# Designing a minibinder for the Tdi1 immunity protein

The surface the binder covers is a largely hydrophobic patch, formed by a short strand, the helix after it and nearby loops. It belongs to a T6SS immunity protein containing a Tdi1 C-terminal domain.

Target sequence: MQEPELDFQHVLEQWSPLISGPVKPIGMSAFGDIYFLRPDGTVHVLDVLEGAVRHVAESETAFGAYMNSQEWLDANLMPEVVWQLHRRGLVRSPGQVFGFAPHPAFVGKIAPETAMVLDAVVWHSICSQLVGPNANSQA

Starting binder, a helical miniprotein of 78 residues: MEELKRFLRVLVRIYFKSKNKKPTLFTLLQILVFFLLRDKNEEEREEFKKKVIEILEEAGGDEEKAVEGIFELVKEYA

Folding the sequences together gives this model.
């Protein structure tokens, strides 16, 4: 899967130094979570709302199998929330994601009524400053 | 209201550090209008956006000055 309209290098730089070493982005969820390969072939995700990197799969092939599992999709991609947002008429263009105002970290939960369509680069910038590795670097 | 100031501080910092100012500004104004001015008409929303732009320009990169100015502006629309 490819995201030709999004500059993943710029997006990932906003999370520095959370992701070390060379990585290959392989996809982005409706909410901006970025899945990527490490040089050892493992798949990880940048969880944009949590500001954390998690191991997802031992290989891209294993990740492909997870993407064919409804159980995995339900647990990881929030399709029920996507459905609610589509019912409200929210539609993303390339380079956009569903974001939340206020951010779920302030509310303590994901509240679908606070969702809006936002530029992915800007949303990642907001999230990295609210929950990323530099969140406690307030002036 | 302390949470609102923290949120404003994040938005202001993003704007002043942005390499691509105009698209970033547009997105941040959309967020502010969506979050704070849901019950206002289009004319009021545009006026608010213009005042935010003026505050950011007058602050000249001073994040706390910008945050305080926007915070005071938001109180006028409450």
């Amino acid at each position: 899967m490819q995201e030709p309209e999004l500059d993943f290098q710029h997006v990932l730089e906003q999370w520095s130094p959370l992701i070390s070493g060379p990585v290959k982005p392989i996809g982005m969820s409706a909410f901006g979570d970025i899945y990527f390969l490490r040089p050892d072939g493992t798949v990880h995700v940048l969880d944009v709302l949590e500001g954390a990197v998690r191991h997802v799969a031992e290989s891209e092939t294993a990740f492909g199998a997870y993407m064919n599992s409804q159980e995995w999709l339900d647990a990881n991609l929030m399709p029920e929330v996507v459905w609610q947002l589509h019912r409200r008429g929210l539609v993303r263009s390339p380079g956009q994601v569903f974001g939340f105002a206020p951010h779920p970290a302030f509310v303590g939960k994901i509240a679908p009524e606070t969702a809006m369509v936002l530029d992915a680069v800007v949303w990642h910038s907001i999230c990295s400053q609210l929950v990323g590795p530099n969140a406690n670097s307030q002036a | 209201m302390e949470e609102l100031k923290r949120f404003l501080r994040v938005l202001v910092r993003i704007y002043f550090k942005s390499k691509n100012k105009k698209p970033t500004l547009f997105t941040l104004l959309q967020i502010l209008v969506f979050f704070l001015l849901r019950d206002k008409n289009e004319e009021e929303r545009e006026e608010f956006k213009k005042k935010v732009i003026e505050i950011l320009e007058e602050a000249g990169g001073d994040e706390e000055k910008a945050v305080e100015g926007i915070f005071e502006l938001v109180k006028e629309y409450a």

Every structure and every effect on binding here comes from a computer model, and none is measured. Changes are always in the binder, and each candidate is built from and compared with the current lead, initially the starting design.

## Helix 2 and the target's strand and loops

F35E replaces a phenylalanine in helix 2, whose contacts are unknown because the starting design has no reliable placement on the target. Does it undermine the interaction?

Prediction: No, it improves it greatly, and this candidate becomes the current lead. The binder now adopts a definite pose, with E35 against the target's A101 and P102. This spot may be partly exposed to water, suiting a charged side chain better than an aromatic ring.

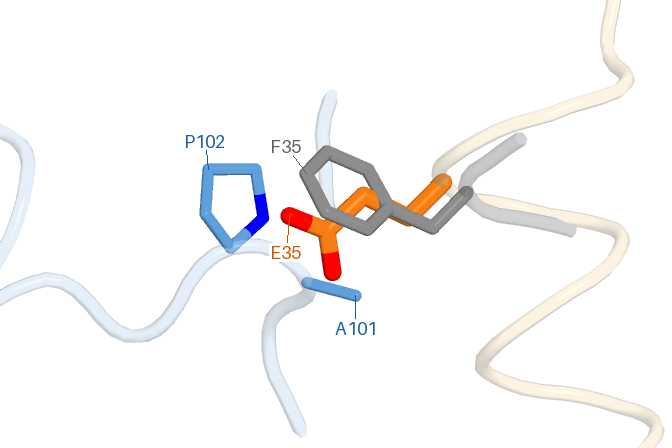
F35E beside the target's A101 and P102, with the old side chain gray, the new one orange and target residues blue. In every panel, a dashed line is a polar contact in that particular model; some don't hold up in repeat predictions, and the text doesn't count them.

Q30, also in helix 2, grazes the target's strand at M116, V117 and L118. Could you say whether Q30L tends to improve or spoil binding?

Prediction: It spoils it badly, and the model can no longer place the binder reliably. Leucine might seem suited to hydrophobic neighbours, but a strand also presents polar backbone groups, which glutamine may accommodate better.

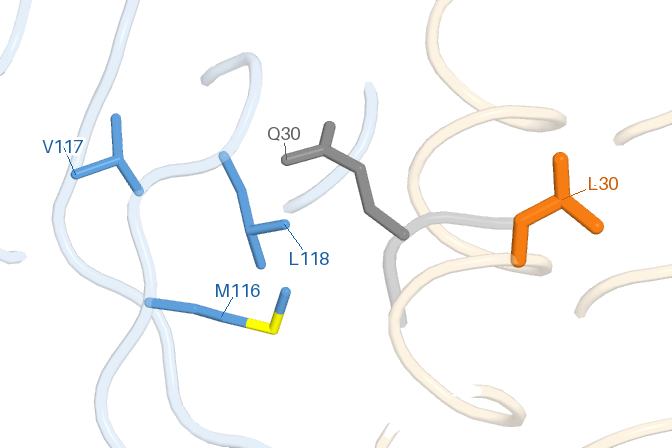
Q30L laid onto the earlier pose, near the target's M116, V117 and L118.

E3 in helix 1 rests on the target's F106, F34 in helix 2 lies against A101, T114 and M116, and loop residue R38 brushes A101, E113 and T114. Are E3Y, F34Q and R38N together likely to reinforce the interaction?

Prediction: No, they likely weaken it. Y3 still meets F106, while N38 has no lasting contact. Q34 keeps A101 and M116 and hydrogen-bonds to the backbone of T114. That bond may not repay the loss of a broad hydrophobic ring, though any of the three changes could be responsible.

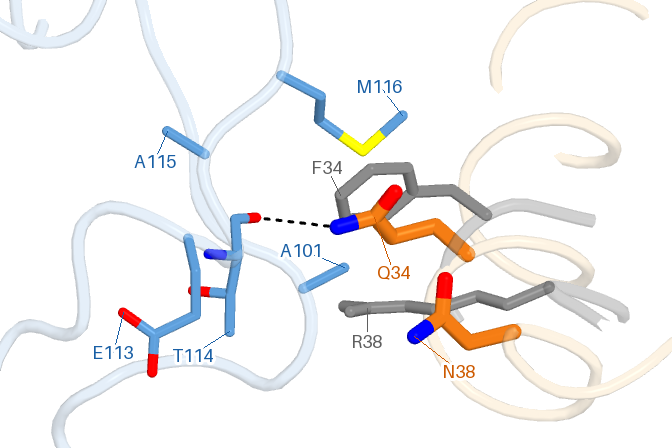
F34Q and R38N near the target's A101, E113, T114, A115 and M116.

E35 sits against the target's A101 and P102. Does E35P undercut what the current lead does well?

Prediction: Yes, severely, leaving no dependable pose. Proline lacks the backbone NH needed for helical hydrogen bonding, so it probably distorts helix 2 right beside F34.

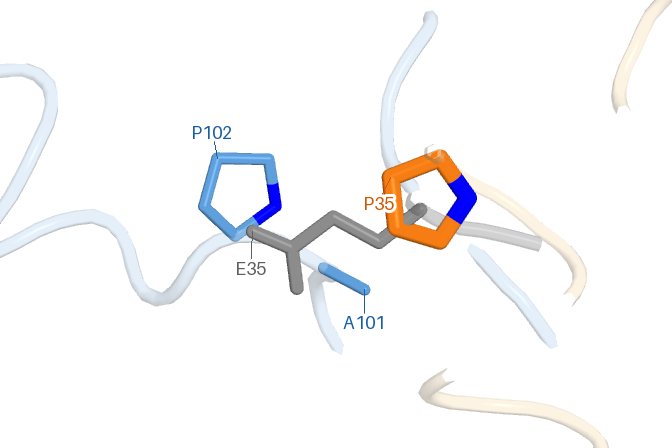
E35P with the target's A101 and P102.

P23, at the start of helix 2, has no stable contact with the target. Would you expect P23T to help or harm binding?

Prediction: It helps, and the candidate becomes the current lead. T23 reaches the target's D119, although E35 loses its contact with A101. A small polar side chain plausibly suits both the start of a helix and an acidic neighbour.

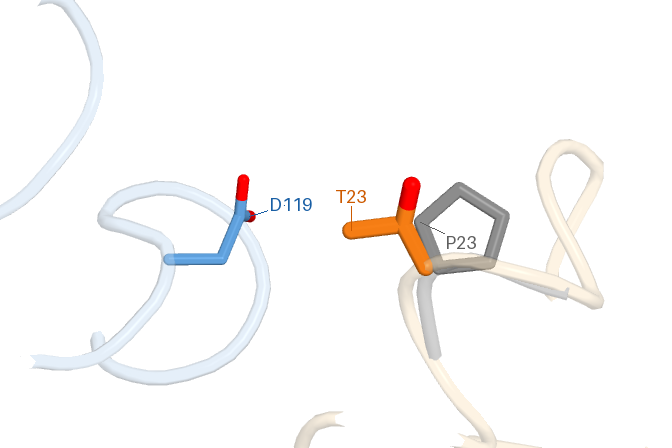
P23T next to the target's D119.

## The binder's loop and helix 4

K19, in the loop between helices 1 and 2, makes no persistent target contact. Is K19R likely to strengthen the interaction?

Prediction: No, it likely leaves it as it is, so the change is not kept. R19 finds no partner here either, and the swap preserves the positive charge.

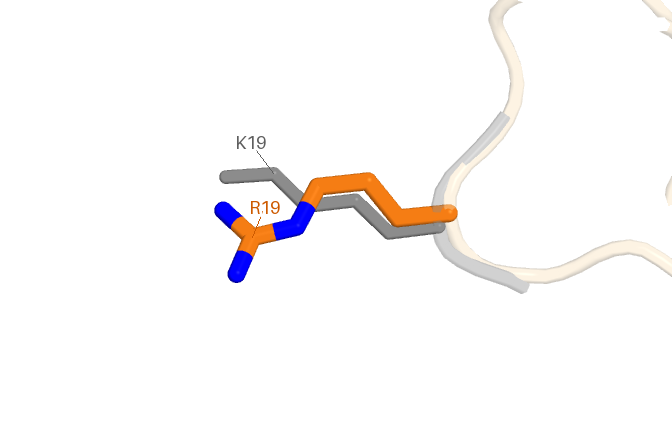
K19R, with no target residue close enough to draw.

F71 in helix 4 does not engage the target. Does F71Y set the current lead back?

Prediction: No, it keeps pace, without displacing the lead. Y71 also stays clear of the target, and its extra hydroxyl is apparently tolerated.

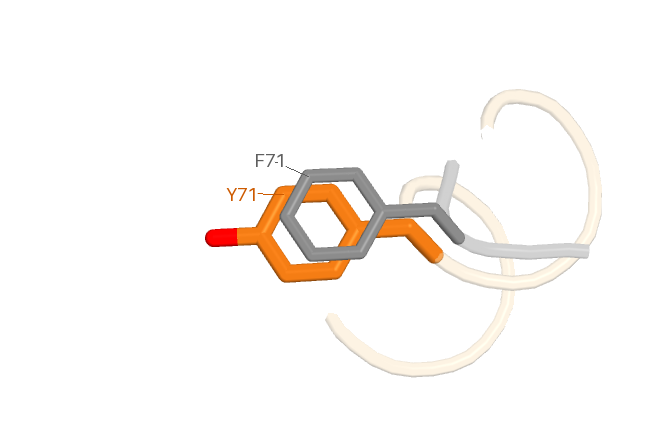
F71Y, with no target residue within drawing range.

## Helices 1 and 2 along the target's helix

R13 in helix 1 skims the target's Q129. In helix 2, T23 touches D119 and L25 has no regular partner on the target. Do R13K, T23L and L25I tend to improve or spoil binding?

Prediction: They spoil it badly. Yet K13 still skims Q129, L23 still touches D119 and I25 stays off the target, so the contacts do not explain the drop. Leucine may be a poor neighbour for aspartate, or isoleucine may disturb the binder's own packing.

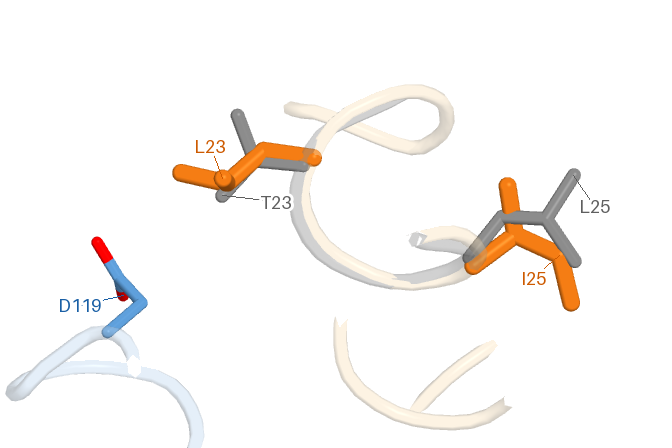
T23L and L25I, shown with the target's D119.

In the current lead, R13 lightly touches the target's Q129, E35 rests on P102, and R38 grazes A101 and P102. Are R13K, E35D and R38Q likely to reinforce the interaction?

Prediction: No, it stays about the same, and the lead is unchanged. K13 packs against Q129 and hydrogen-bonds to it, D35 touches both A101 and P102, and Q38 loses contact. The binder's E3 and F7 also settle against the target's F106. New contacts evidently need not improve a prediction. R13K is tolerated in this company, which shifts suspicion for the previous candidate toward T23L or L25I.

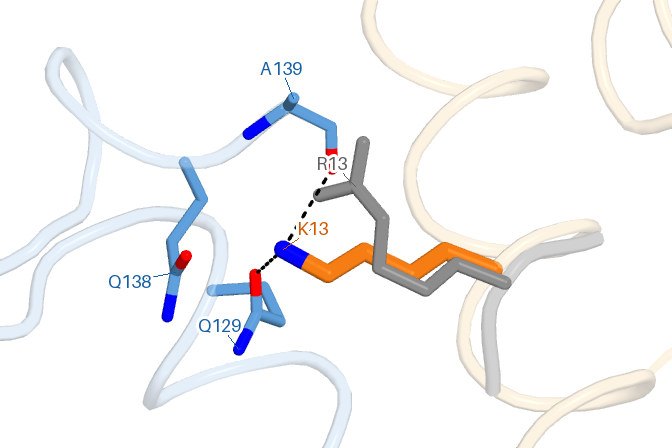
R13K near the target's Q129, Q138 and A139.

In helix 1, V10 lies against the target's Q129 and L11 against I126, while L28 in helix 2 brushes V122 and I126. Do V10A, L11I and L28Q undermine the current lead?

Prediction: Yes, greatly, and the binder has no trustworthy pose. The changes shrink one side chain, reshape another and make a third polar, probably eroding the hydrophobic face that meets the target's helix. Their separate shares are unknown.

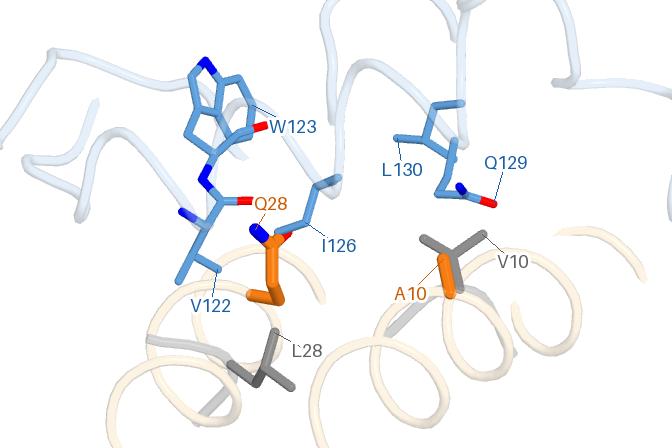
V10A and L28Q overlaid on the earlier pose, near the target's V122, I126, Q129 and L130.

L28 makes only glancing contact with the target's V122 and I126. Could you say whether L28R alone helps or hurts binding?

Prediction: It hurts it severely, again leaving the binder's placement uncertain. As with glutamine, a polar group is probably unwelcome here. The leucine may also support the binder's own core, so light target contact does not make it expendable.

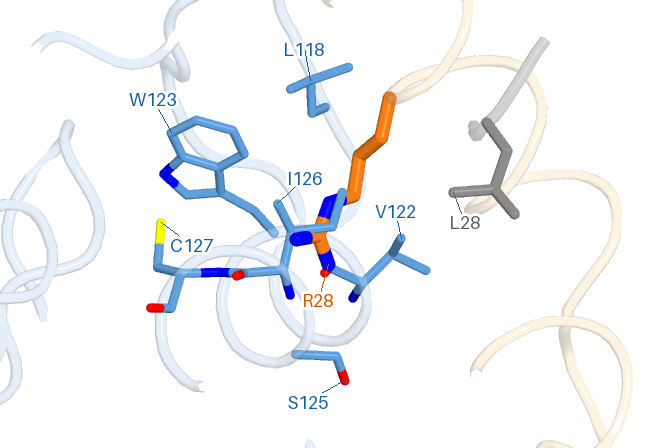
L28R laid onto the earlier pose, near the target's L118, V122, W123 and I126.

L11 touches the target's I126, its helix 1 neighbour I14 covers S125, I126 and Q129, and F34 lies on A101, T114 and M116. Are L11A, I14L and F34Y likely to strengthen the interaction?

Prediction: No, they likely weaken it greatly. The binder shifts, A11 loses contact, L14 moves to the target's L130, and the binder's T27 leaves L118. Y34 packs against A115 and M116 and hydrogen-bonds to R88 and the backbone of A115. These bonds seem not to offset the disrupted hydrophobic fit, though no single change can be blamed.

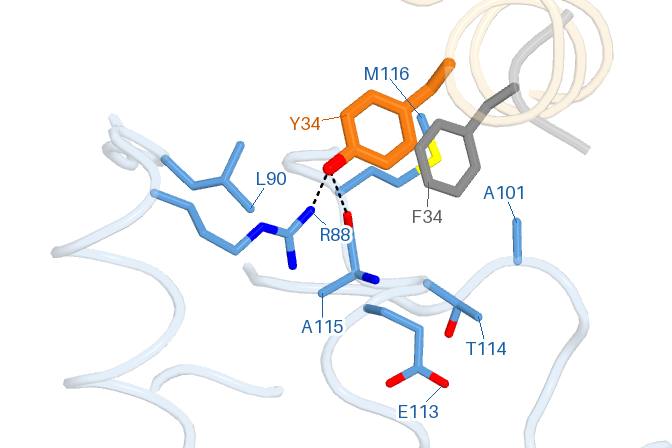
F34Y among the target's R88, A101, T114, A115 and M116.

## The binder's N-terminus and helix 2

M1, at the binder's N-terminus, has no sustained target contact. Does M1Q detract from the current lead?

Prediction: No, it holds level and is not carried forward. Q1 also stays off the target, as might be expected of a loose chain end.

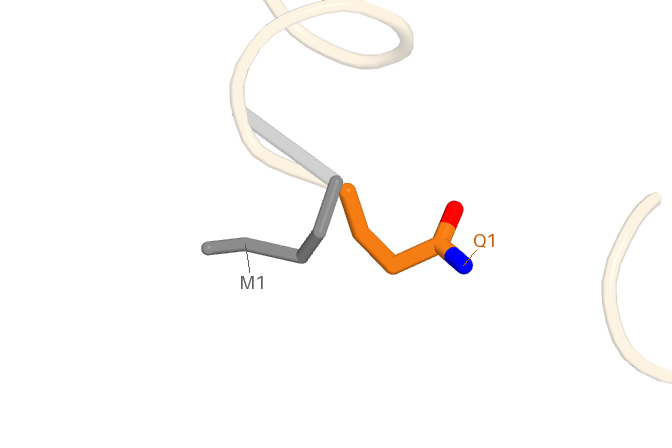
M1Q, with no target residue near enough to show.

T27 in helix 2 nestles against the target's L118 and V122. Would you expect T27R to improve or spoil binding?

Prediction: It spoils it badly, and no reliable pose emerges. Threonine fits compactly against these two hydrophobic residues, where arginine is probably too long and too highly charged.

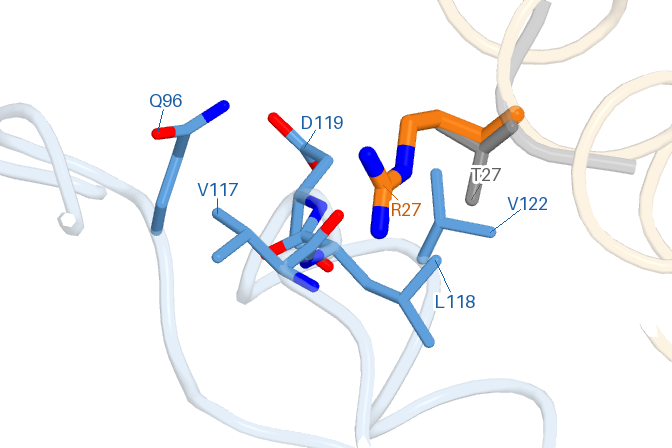
T27R overlaid on the earlier pose, near the target's L118, D119 and V122.

## Helices 1 to 3 and their connecting loops

I14 packs against the target's S125, I126 and Q129, while neither K19 in the loop nor E44 in helix 3 holds a target contact. Are I14V, K19R and E44R likely to reinforce the interaction?

Prediction: Yes, likely reinforced, and all three pass into the current lead. V14 keeps S125 and I126, R19 now reaches the target's H10, and R44 stays off the target. The binder's F7 gains contact with F106, and its V10 with I126 and L130. Valine keeps isoleucine's branching near the backbone in a smaller side chain, perhaps letting helix 1 settle closer. K19R made no difference alone, so the gain seems to need at least one of the other changes.

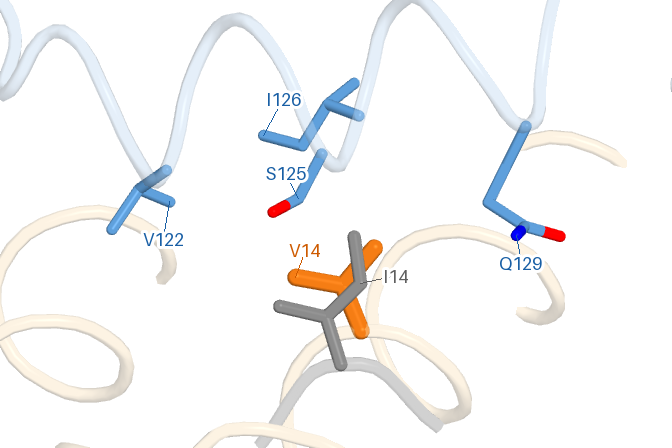
I14V beside the target's V122, S125, I126 and Q129.

E3 grazes the target's F106, L11 rests on I126, and F34 covers A101, T114 and M116. Do E3Q, L11Y and F34Y undermine the current lead?

Prediction: Yes, by a wide margin, and the pose becomes uncertain. Tyrosine adds bulk and a hydroxyl at two packed positions, which may crowd the interface. Both candidates containing F34Y also alter L11, so those effects cannot be separated.

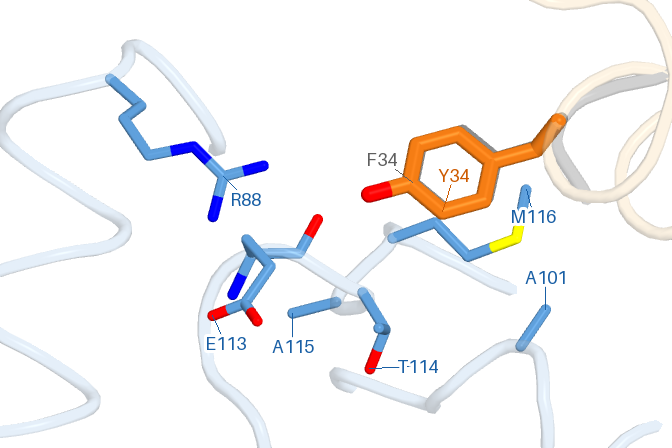
F34Y laid onto the earlier pose, near the target's R88, A101, T114 and M116.

N41 in a loop, and R45 and E54 in helix 3, have no lasting target contacts. Do N41S, R45K and E54Q tend to improve or spoil binding?

Prediction: They seem to do neither, and the lead stands. None of the new side chains engages the target, which probably explains the tolerance. The binder's I31 picks up a contact with the target's M116 without evident benefit.

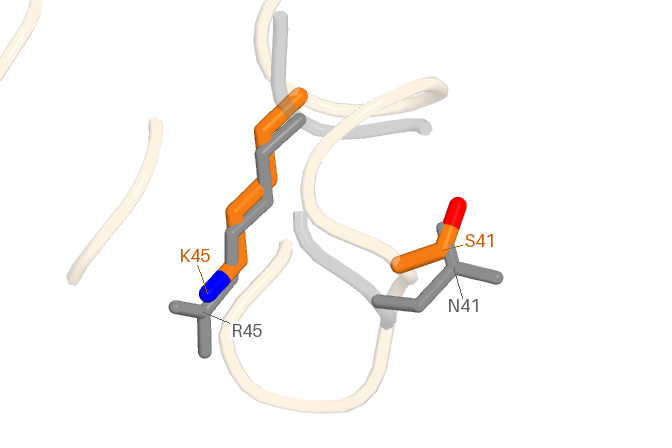
N41S and R45K, with no target residue close enough to draw.

## What this target wants from a binder

The best design overall carries F35E, P23T, I14V, K19R and E44R. It has a confidently modelled interface and is predicted to bind far better than the start.

Final sequence: MEELKRFLRVLVRVYFKSRNKKTTLFTLLQILVFELLRDKNEERREEFKKKVIEILEEAGGDEEKAVEGIFELVKEYA

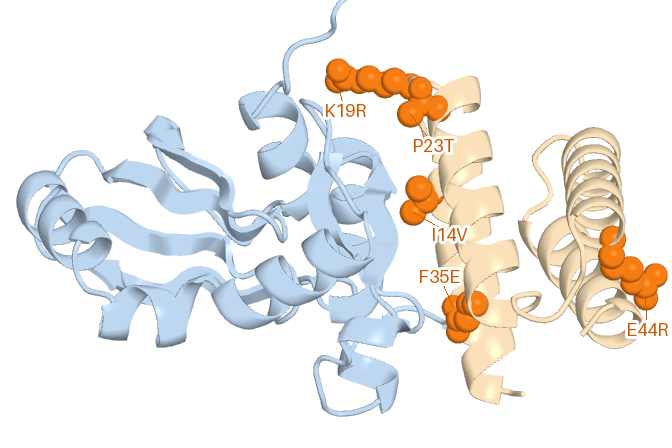
The whole final complex, with the target pale blue, the binder pale orange and side chains that differ from the start as orange spheres.

The predictions favor a hydrophobic face on helix 1, with F7, V10, L11 and V14 covering the target's F106 and its helix at S125, I126, Q129 and L130. The loop's R19 adds contact with the target's H10.

On helix 2, they favor compact side chains near the start: T23 by the target's D119, T24 on V122, and T27 on L118 and V122. Further along, hydrophobic I31 meets L118, and aromatic F34 covers A101, T114 and M116. Position 35, beside A101 and P102, suits an acidic residue, with aspartate appearing tolerable as well as glutamate. Position 28 appears to need its hydrophobic leucine and position 30 its polar glutamine, despite their light contacts.

The predictions argue against arginine at 27 or 28, leucine at 30, and phenylalanine or proline at 35. Every candidate that replaces L11 or F34 also fares worse, though always with other changes present. Extra hydrogen bonds bring no predicted gain in these candidates, so the model appears to favor a close hydrophobic fit with polar residues along its rim.